# Mutating a nanobody against a DUF504 domain-containing protein

The target is a DUF504 domain-containing protein from the TACK group.

Target sequence: MVFTIRNFLNMLKWSKKENPSKYRIIYLSRGAPNDREELTADAITGIYSRGFEYERRGKKVYIPYHRIIKIENIETGEIVYKSVKHLGKY

Starting nanobody, numbered sequentially along its chain: QVQLVESGGGLVQPGRSLRLSCAASGYLLEVNLVAWYRQAPGKQRELVASISSRGRADYADSVKGRFTISRDNGKNTVYLQMNSLKPEDTAVYYCNVHGYNYWGQGTQVTVSS

In silico complex, binder last:
Amino acid sequence: MVFTIRNFLNMLKWSKKENPSKYRIIYLSRGAPNDREELTADAITGIYSRGFEYERRGKKVYIPYHRIIKIENIETGEIVYKSVKHLGKY
Amino acid sequence: QVQLVESGGGLVQPGRSLRLSCAASGYLLEVNLVAWYRQAPGKQRELVASISSRGRADYADSVKGRFTISRDNGKNTVYLQMNSLKPEDTAVYYCNVHGYNYWGQGTQVTVSS
Repeated sequence: MVFTIRNFLNMLKWSKKENPSKYRIIYLSRGAPNDREELTADAITGIYSRGFEYERRGKKVYIPYHRIIKIENIETGEIVYKSVKHLGKY
Repeated sequence: QVQLVESGGGLVQPGRSLRLSCAASGYLLEVNLVAWYRQAPGKQRELVASISSRGRADYADSVKGRFTISRDNGKNTVYLQMNSLKPEDTAVYYCNVHGYNYWGQGTQVTVSS
């Protein structure tokens, strides 16, 4: 199966082996410190064709996949995904 | 900008309780894996307890049954309730996002024999 962020997030949601709380998603967010925000994958409430949804301060927030800078395993340090289009900024 | 501030430490007798607080600014604790660590003089920093975004807690064997980690999302704050304190719990306590390099000053807990 070809890697996509959507397929990876769905795998984490349904896997009996992987723990979503051990995967950190970092995305571009204007105005946040270093223009970045972070969550662990277990915080995701919806996975869609072009983005994911999570609850932030009681409100649903939709993040398009193209905003994702990096996905990493916080226990092993493995980089699952890293965006190349933000190299000079982040 | 990202700041984690620990508080609630102190000097207590064995068998007593303390409640530590970790307040964050610039970083949303409720959607991340947050942990308490401790470091005694001459020892490596060790993981004490963690809480996931879904509220699942894990504990080091040395504190199971005595310590409880919890979170108040409205205050962006994580707590460590420490009961039945022992002299070996003496350490500086830090909160941190697991695998992250933002550390606060910590809060000293001293359990005198």

All structures and binding outcomes here are computed predictions rather than measurements.

## L28F+N32F

Q: In the binder's CDR1, L28 rests against target R56 and R57, while N32 touches target L39 and hydrogen-bonds to the E38 backbone. What happens if both become phenylalanine?

A: The mutant scores far below the start, which remains the working design. No reliable pose emerges, so contacts cannot explain the drop.

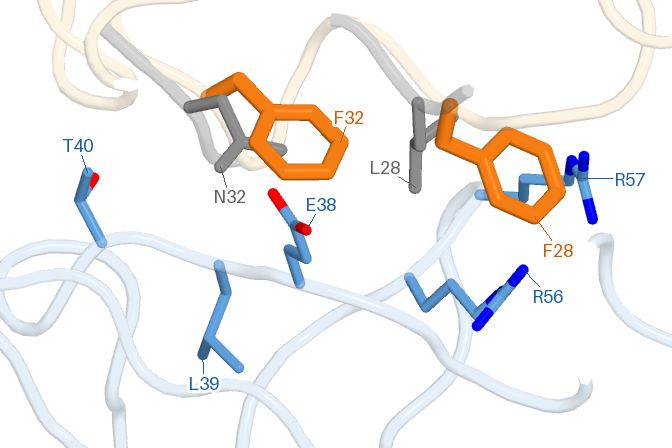
L28F+N32F is overlaid on the earlier pose, with old side chains gray, new ones orange and target E38, L39, R56 and R57 blue. Here and below, any dashes link polar atoms that lie close in one sampled model; the description keeps to bonds found in a majority of the models.

## H98N+N101S

Q: In CDR3, binder H98 touches target I74 and hydrogen-bonds through its backbone to R24, while binder N101 has no steady partner. How does H98N+N101S fare?

A: The modelled interaction gets stronger, and this becomes the working design. N98 lies against target R24 and I74 and hydrogen-bonds to E38, while S101 stays unengaged. Binder N32 adds contacts with target E38 and the T40 backbone. Asparagine's amide may suit the acidic E38, though neither mutation is tested alone.

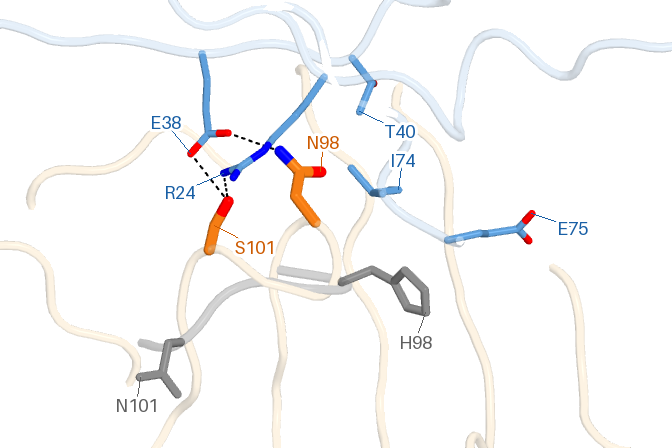
H98N+N101S is shown with target R24, E38, T40 and I74.

## S53A+R56I

Q: In CDR2, binder S53 hydrogen-bonds to target D42 and the A43 backbone, while the binder's own R56 makes no lasting contact. What does S53A+R56I do?

A: Predicted binding is about unchanged, so the working design stays. A53 sits against target A43, and the backbones of binder A53 and R54 bond to D42, perhaps offsetting the lost hydroxyl. I56 finds no partner.

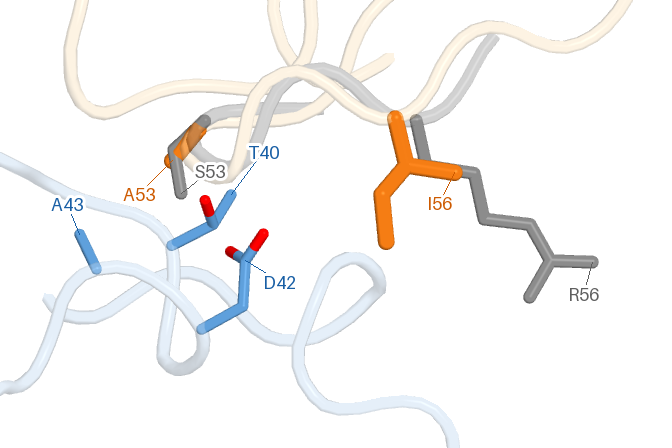
S53A+R56I is shown with target T40, D42 and A43.

## L33F+S101A

Q: Binder L33 in CDR1 grazes target S21, K22, T40 and I74, and binder S101 has no steady contact. What comes of L33F+S101A?

A: It underperforms the working design in silico. F33 presses on target K22 and I74 and A101 brushes R24, but binder N32 stops packing against target E38. The larger ring may shift its neighbour.

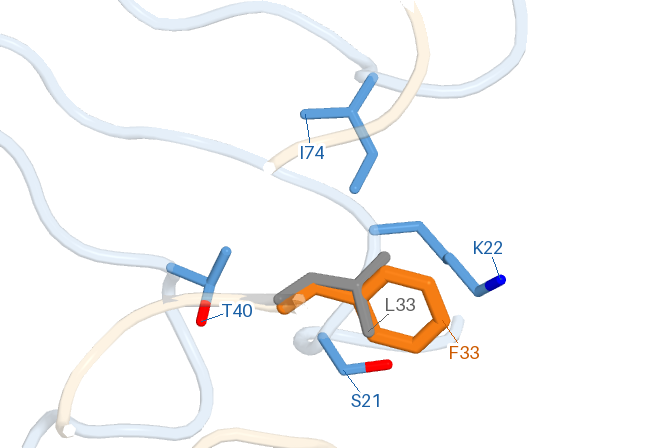
L33F appears among target S21, K22, T40 and I74.

## L33V+Y100W

Q: Binder L33 has only those light contacts, and Y100 in CDR3 just reaches target R24. What if the first shrinks to valine and the second grows to tryptophan?

A: The pair is predicted to weaken binding greatly. The nanobody cannot be placed with confidence, leaving each mutation's role unclear.

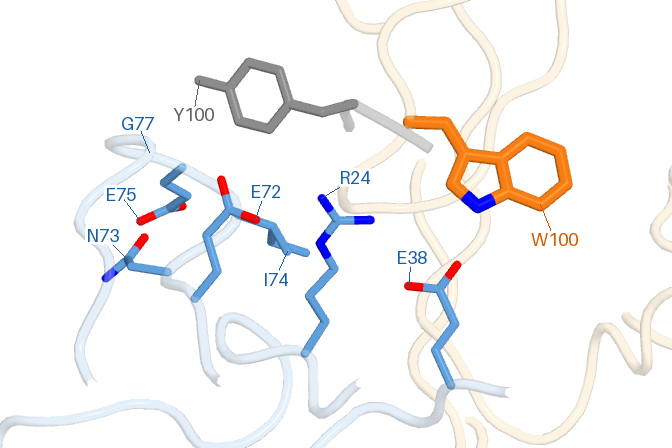
Y100W is overlaid on the earlier pose near target R24, E38 and I74.

## G99R+Y100R

Q: Binder G99 has no steady partner, and Y100 only skims target R24. How do arginines fare at both CDR3 positions?

A: The mutant scores above the working design and replaces it. R99 lies against target E75, while R100 comes close to the similarly positive R24. Attraction to nearby acidic residues may outweigh that repulsion, though the gain belongs to the pair.

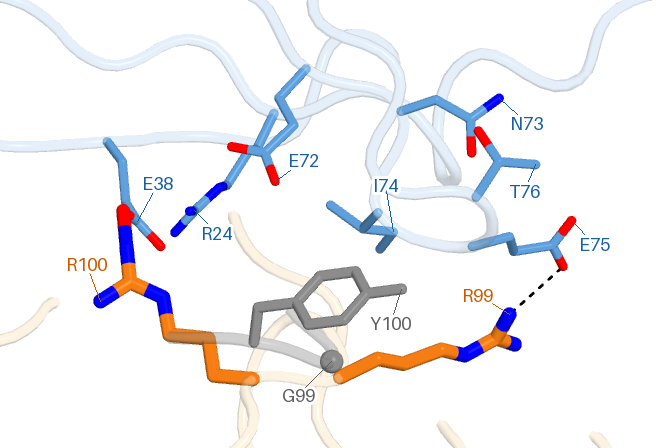
G99R+Y100R is shown with target R24, E38, E72 and E75.

## L33S

Q: Binder L33 now leans on target I74. What does serine do here?

A: The modelled interaction gets weaker, so leucine stays. S33 only grazes target S21 and T40. A short polar side chain probably cannot replace the hydrophobic contact with I74.

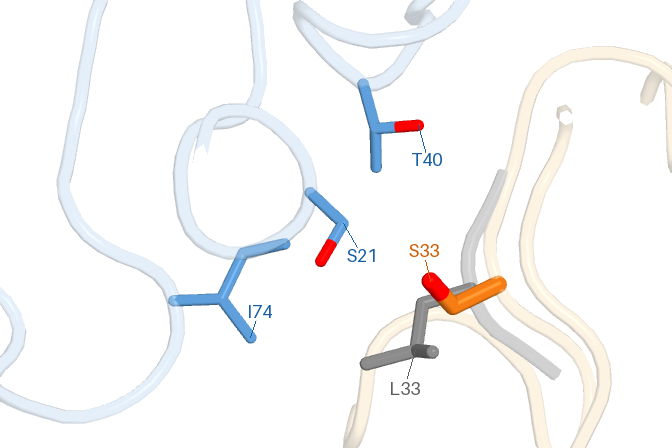
L33S appears beside target S21, T40 and I74.

## N32S+S52I

Q: Binder N32 hydrogen-bonds to the target backbone at E38 and T40, while S52 in CDR2 brushes target S21 and D42. What follows from N32S+S52I?

A: The mutant falls far below the working design in silico. I52 gains contact with target S21, but S32 scarcely reaches T40, and binder V2 and R54 stop packing against target P33 and D42, respectively. Losing asparagine's hydrogen bonds is a plausible cause, though it is not isolated.

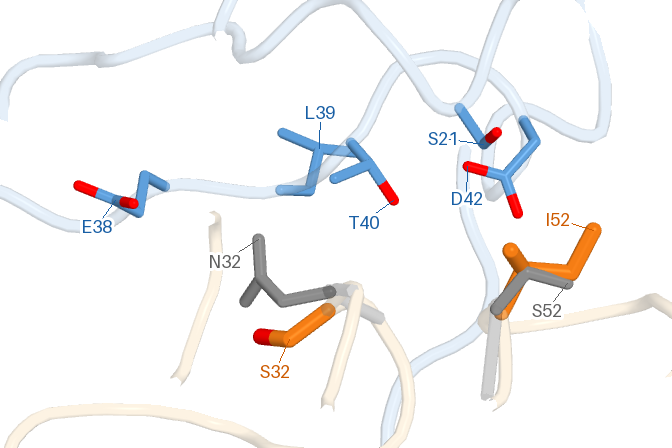
N32S+S52I is shown with target S21, E38, T40 and D42.

## R100L

Q: Binder R100 sits near the positive charge of target R24. What if it becomes a neutral leucine?

A: The mutation is predicted to destabilize the complex. L100 hardly meets R24, and binder R99 now touches target I74. Arginine may suit this charged patch despite the apparent repulsion, but these contacts do not show why.

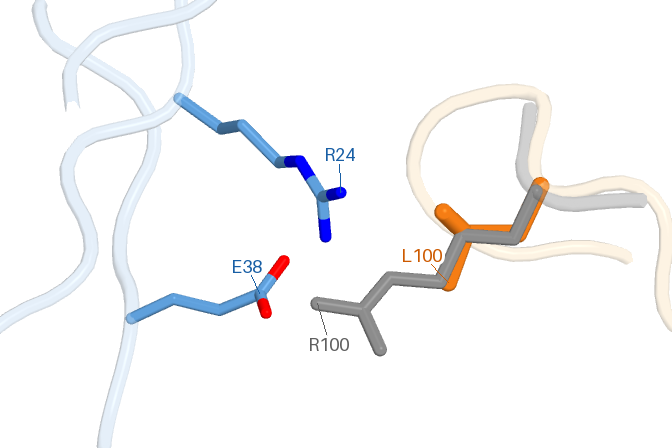
R100L appears beside target R24 and E38.

## R54H

Q: Binder R54 in CDR2 rests on target D42 and hydrogen-bonds to the backbone of D42 and I44. How does histidine compare?

A: The modelled interaction gets much weaker. H54 keeps the D42 contacts but loses the bond to I44, probably because it lacks arginine's reach.

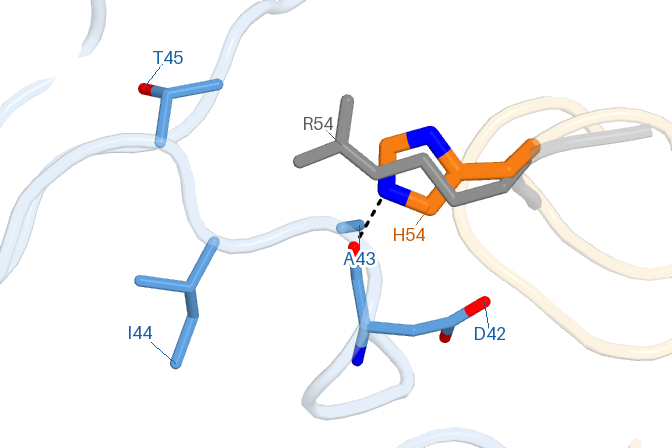
R54H is shown with target D42, A43 and I44.

## R100H

Q: With binder R100 still close to target R24, what does histidine do in its place?

A: This mutant scores below the working design. H100 hydrogen-bonds to target R24 and E38, so the new contacts do not explain the loss. As with leucine, giving up a full positive charge near acidic residues may matter.

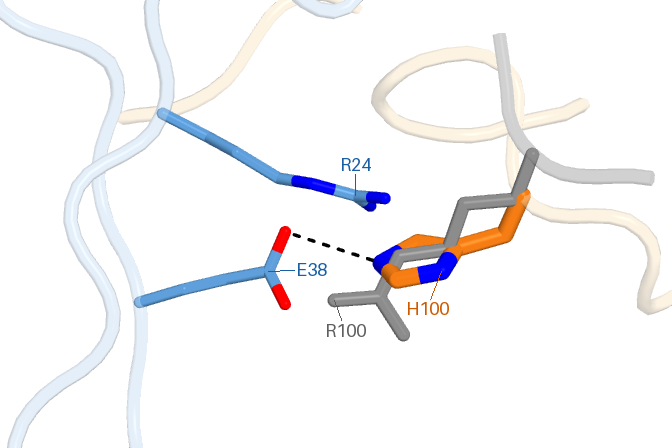
R100H appears beside target R24 and E38.

## N32Y

Q: Binder N32 nestles against target E38 and L39 and bonds to that strand's backbone. What happens with tyrosine here?

A: The mutation is predicted to destabilize the complex severely, and no dependable pose results. The ring is probably too bulky and cannot reproduce the amide's hydrogen bonds.

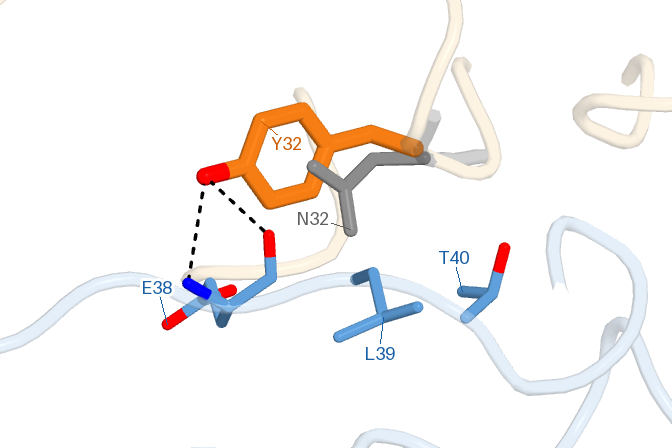
N32Y is shown with target E38, L39 and T40.

## G26W+S53Y

Q: Binder G26 in CDR1 skims target P33, and binder S53 hydrogen-bonds to target D42 and A43. What do the aromatic rings of G26W+S53Y bring?

A: Together they are predicted to weaken binding. W26 meets target A32 and P33 and bonds to E37, while Y53 touches D42 and A43 without serine's hydrogen bonds. Binder Y27 loses target E38, and binder L28 loses target R56, suggesting that the added bulk rearranges CDR1.

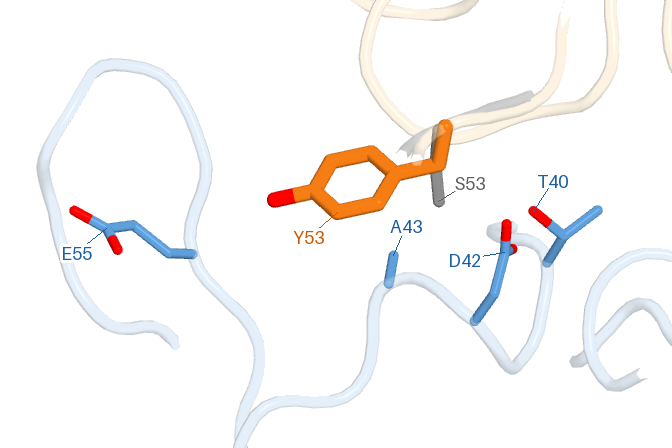
S53Y appears among target T40, D42, A43 and E55.

## V31L

Q: Binder V31 in CDR1 fits against target L39, A43 and Y54 while its backbone pairs with T40. How does leucine fare?

A: It scores far below the working design. L31 keeps these contacts except A43, while binder V2 loses target P33 and binder E30 loses its bond to the target R57 backbone. This hydrophobic site seems to prefer valine's compact, branched shape.

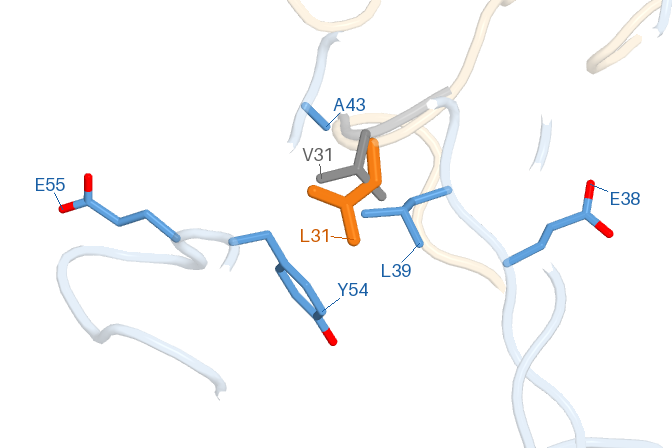
V31L is shown with target L39, A43 and Y54.

## S53Y+R54L

Q: Between them, binder S53 and R54 hydrogen-bond to target D42, A43 and I44. What is the effect of S53Y+R54L?

A: Predicted binding weakens sharply, and the model settles on no trustworthy pose. Losing arginine's long polar side chain may contribute, as R54H suggests, but tyrosine could also interfere.

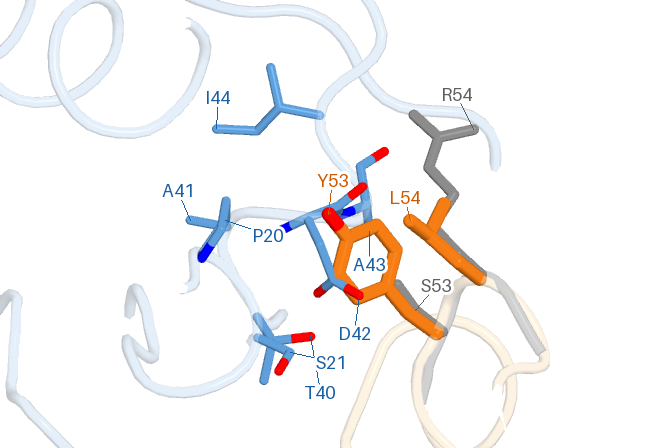
S53Y+R54L is overlaid on the earlier pose near target D42, A43 and I44.

## N32F+S53I

Q: Binder N32 bonds to the target backbone at E38 and T40, and binder S53 to target D42 and A43. What if they become phenylalanine and isoleucine?

A: The mutant underperforms by a wide margin in silico, and its placement is uncertain. Neither new side chain can hydrogen-bond, and the result fits the other large losses involving N32.

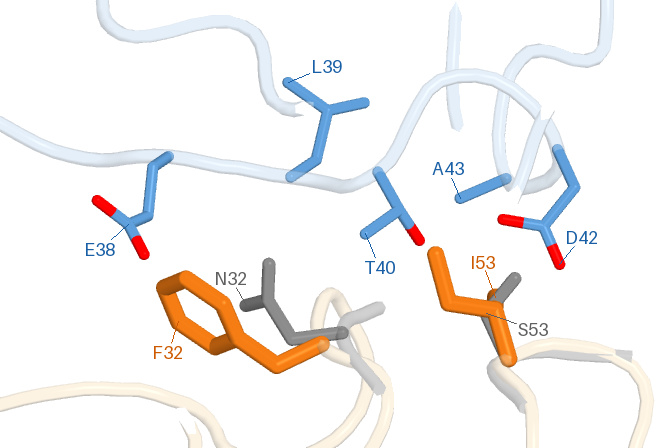
N32F+S53I is overlaid on the earlier pose near target E38, T40, D42 and A43.

## V31P+N98D

Q: Binder V31 contacts target L39, A43 and Y54, while binder N98 bonds to target E38 and touches I74. How does V31P+N98D compare?

A: The modelled interaction gets weaker. P31 keeps L39 and Y54 but loses A43. D98 forms a salt bridge with target R24, yet gives up the E38 bond and approaches the negative E72. Either poorer packing or repulsion could be responsible.

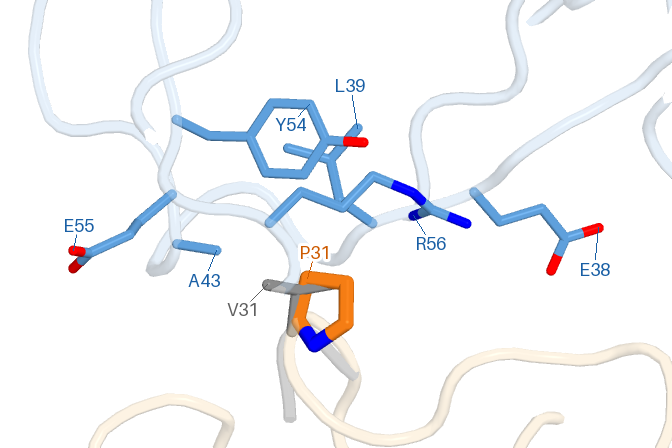
V31P appears among target L39, A43 and Y54.

## S53A

Q: Binder S53 still hydrogen-bonds to target D42 and the A43 backbone. What does alanine do on its own?

A: It is predicted to strengthen binding and joins the working design. A53 rests on target A43, the backbones of binder A53 and R54 bond to D42, and binder R99 touches target I74. A small methyl group may let CDR2 settle against the helix. The neutral result with S53A+R56I could reflect either R56I or the earlier CDR3.

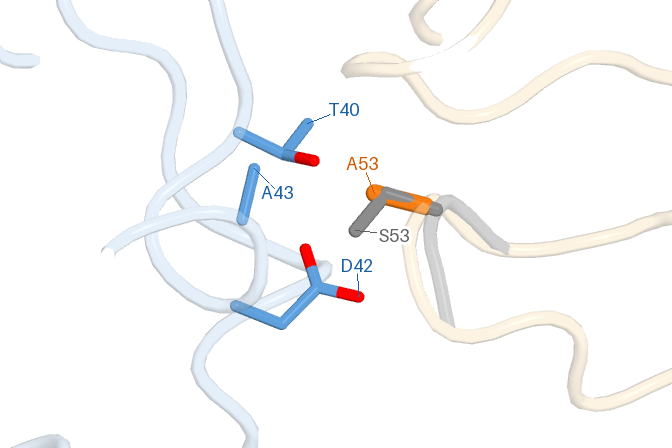
S53A is shown with target T40, D42 and A43.

## S53A+H98N+G99R+Y100R+N101S

The best design overall carries these mutations and scores far above the start, with a confidently modelled interface.

Final sequence: QVQLVESGGGLVQPGRSLRLSCAASGYLLEVNLVAWYRQAPGKQRELVASISARGRADYADSVKGRFTISRDNGKNTVYLQMNSLKPEDTAVYYCNVNRRSYWGQGTQVTVSS

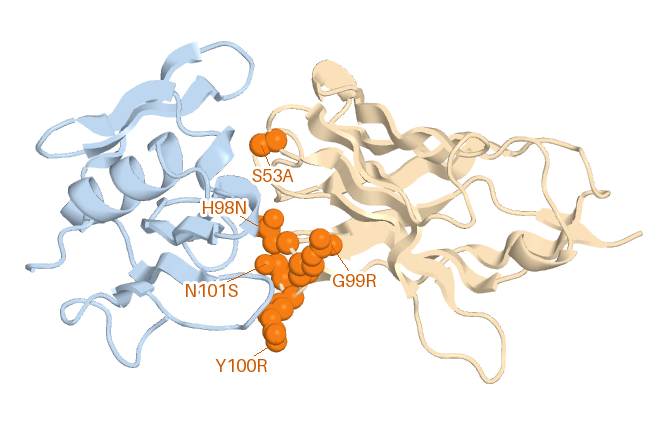
The whole complex shows the target in pale blue and the binder in pale orange, with mutated side chains as orange spheres.

Q: What does this target want from a binder?

A: The predictions favor a CDR1 fitted closely to the target strand from E38 to T40. That means a compact valine at binder position 31, an asparagine at 32 to bond with the strand's backbone, and a leucine at 33 to reach target I74. Binder Y27, L28 and E30 add contacts with target E38, R56 and R57, though none is tested alone.

In CDR2, they favor a small alanine at 53 and a long arginine at 54, beside target D42 and A43. In CDR3, polar and positive side chains fare best, although they arrive in pairs. In the final model, binder N98 and S101 bond to target E38, S101 also bonds to R24, R99 lies against I74, and R100 bonds to the backbone of I74 and E75.

The predictions argue against replacing binder V31, N32, L33, R54 or R100, and, less directly, against bulk at 53 or a negative charge at 98. Every mutant that adds phenylalanine, tyrosine or tryptophan scores lower, even when it gains contacts, so close fit appears to count for more here than size.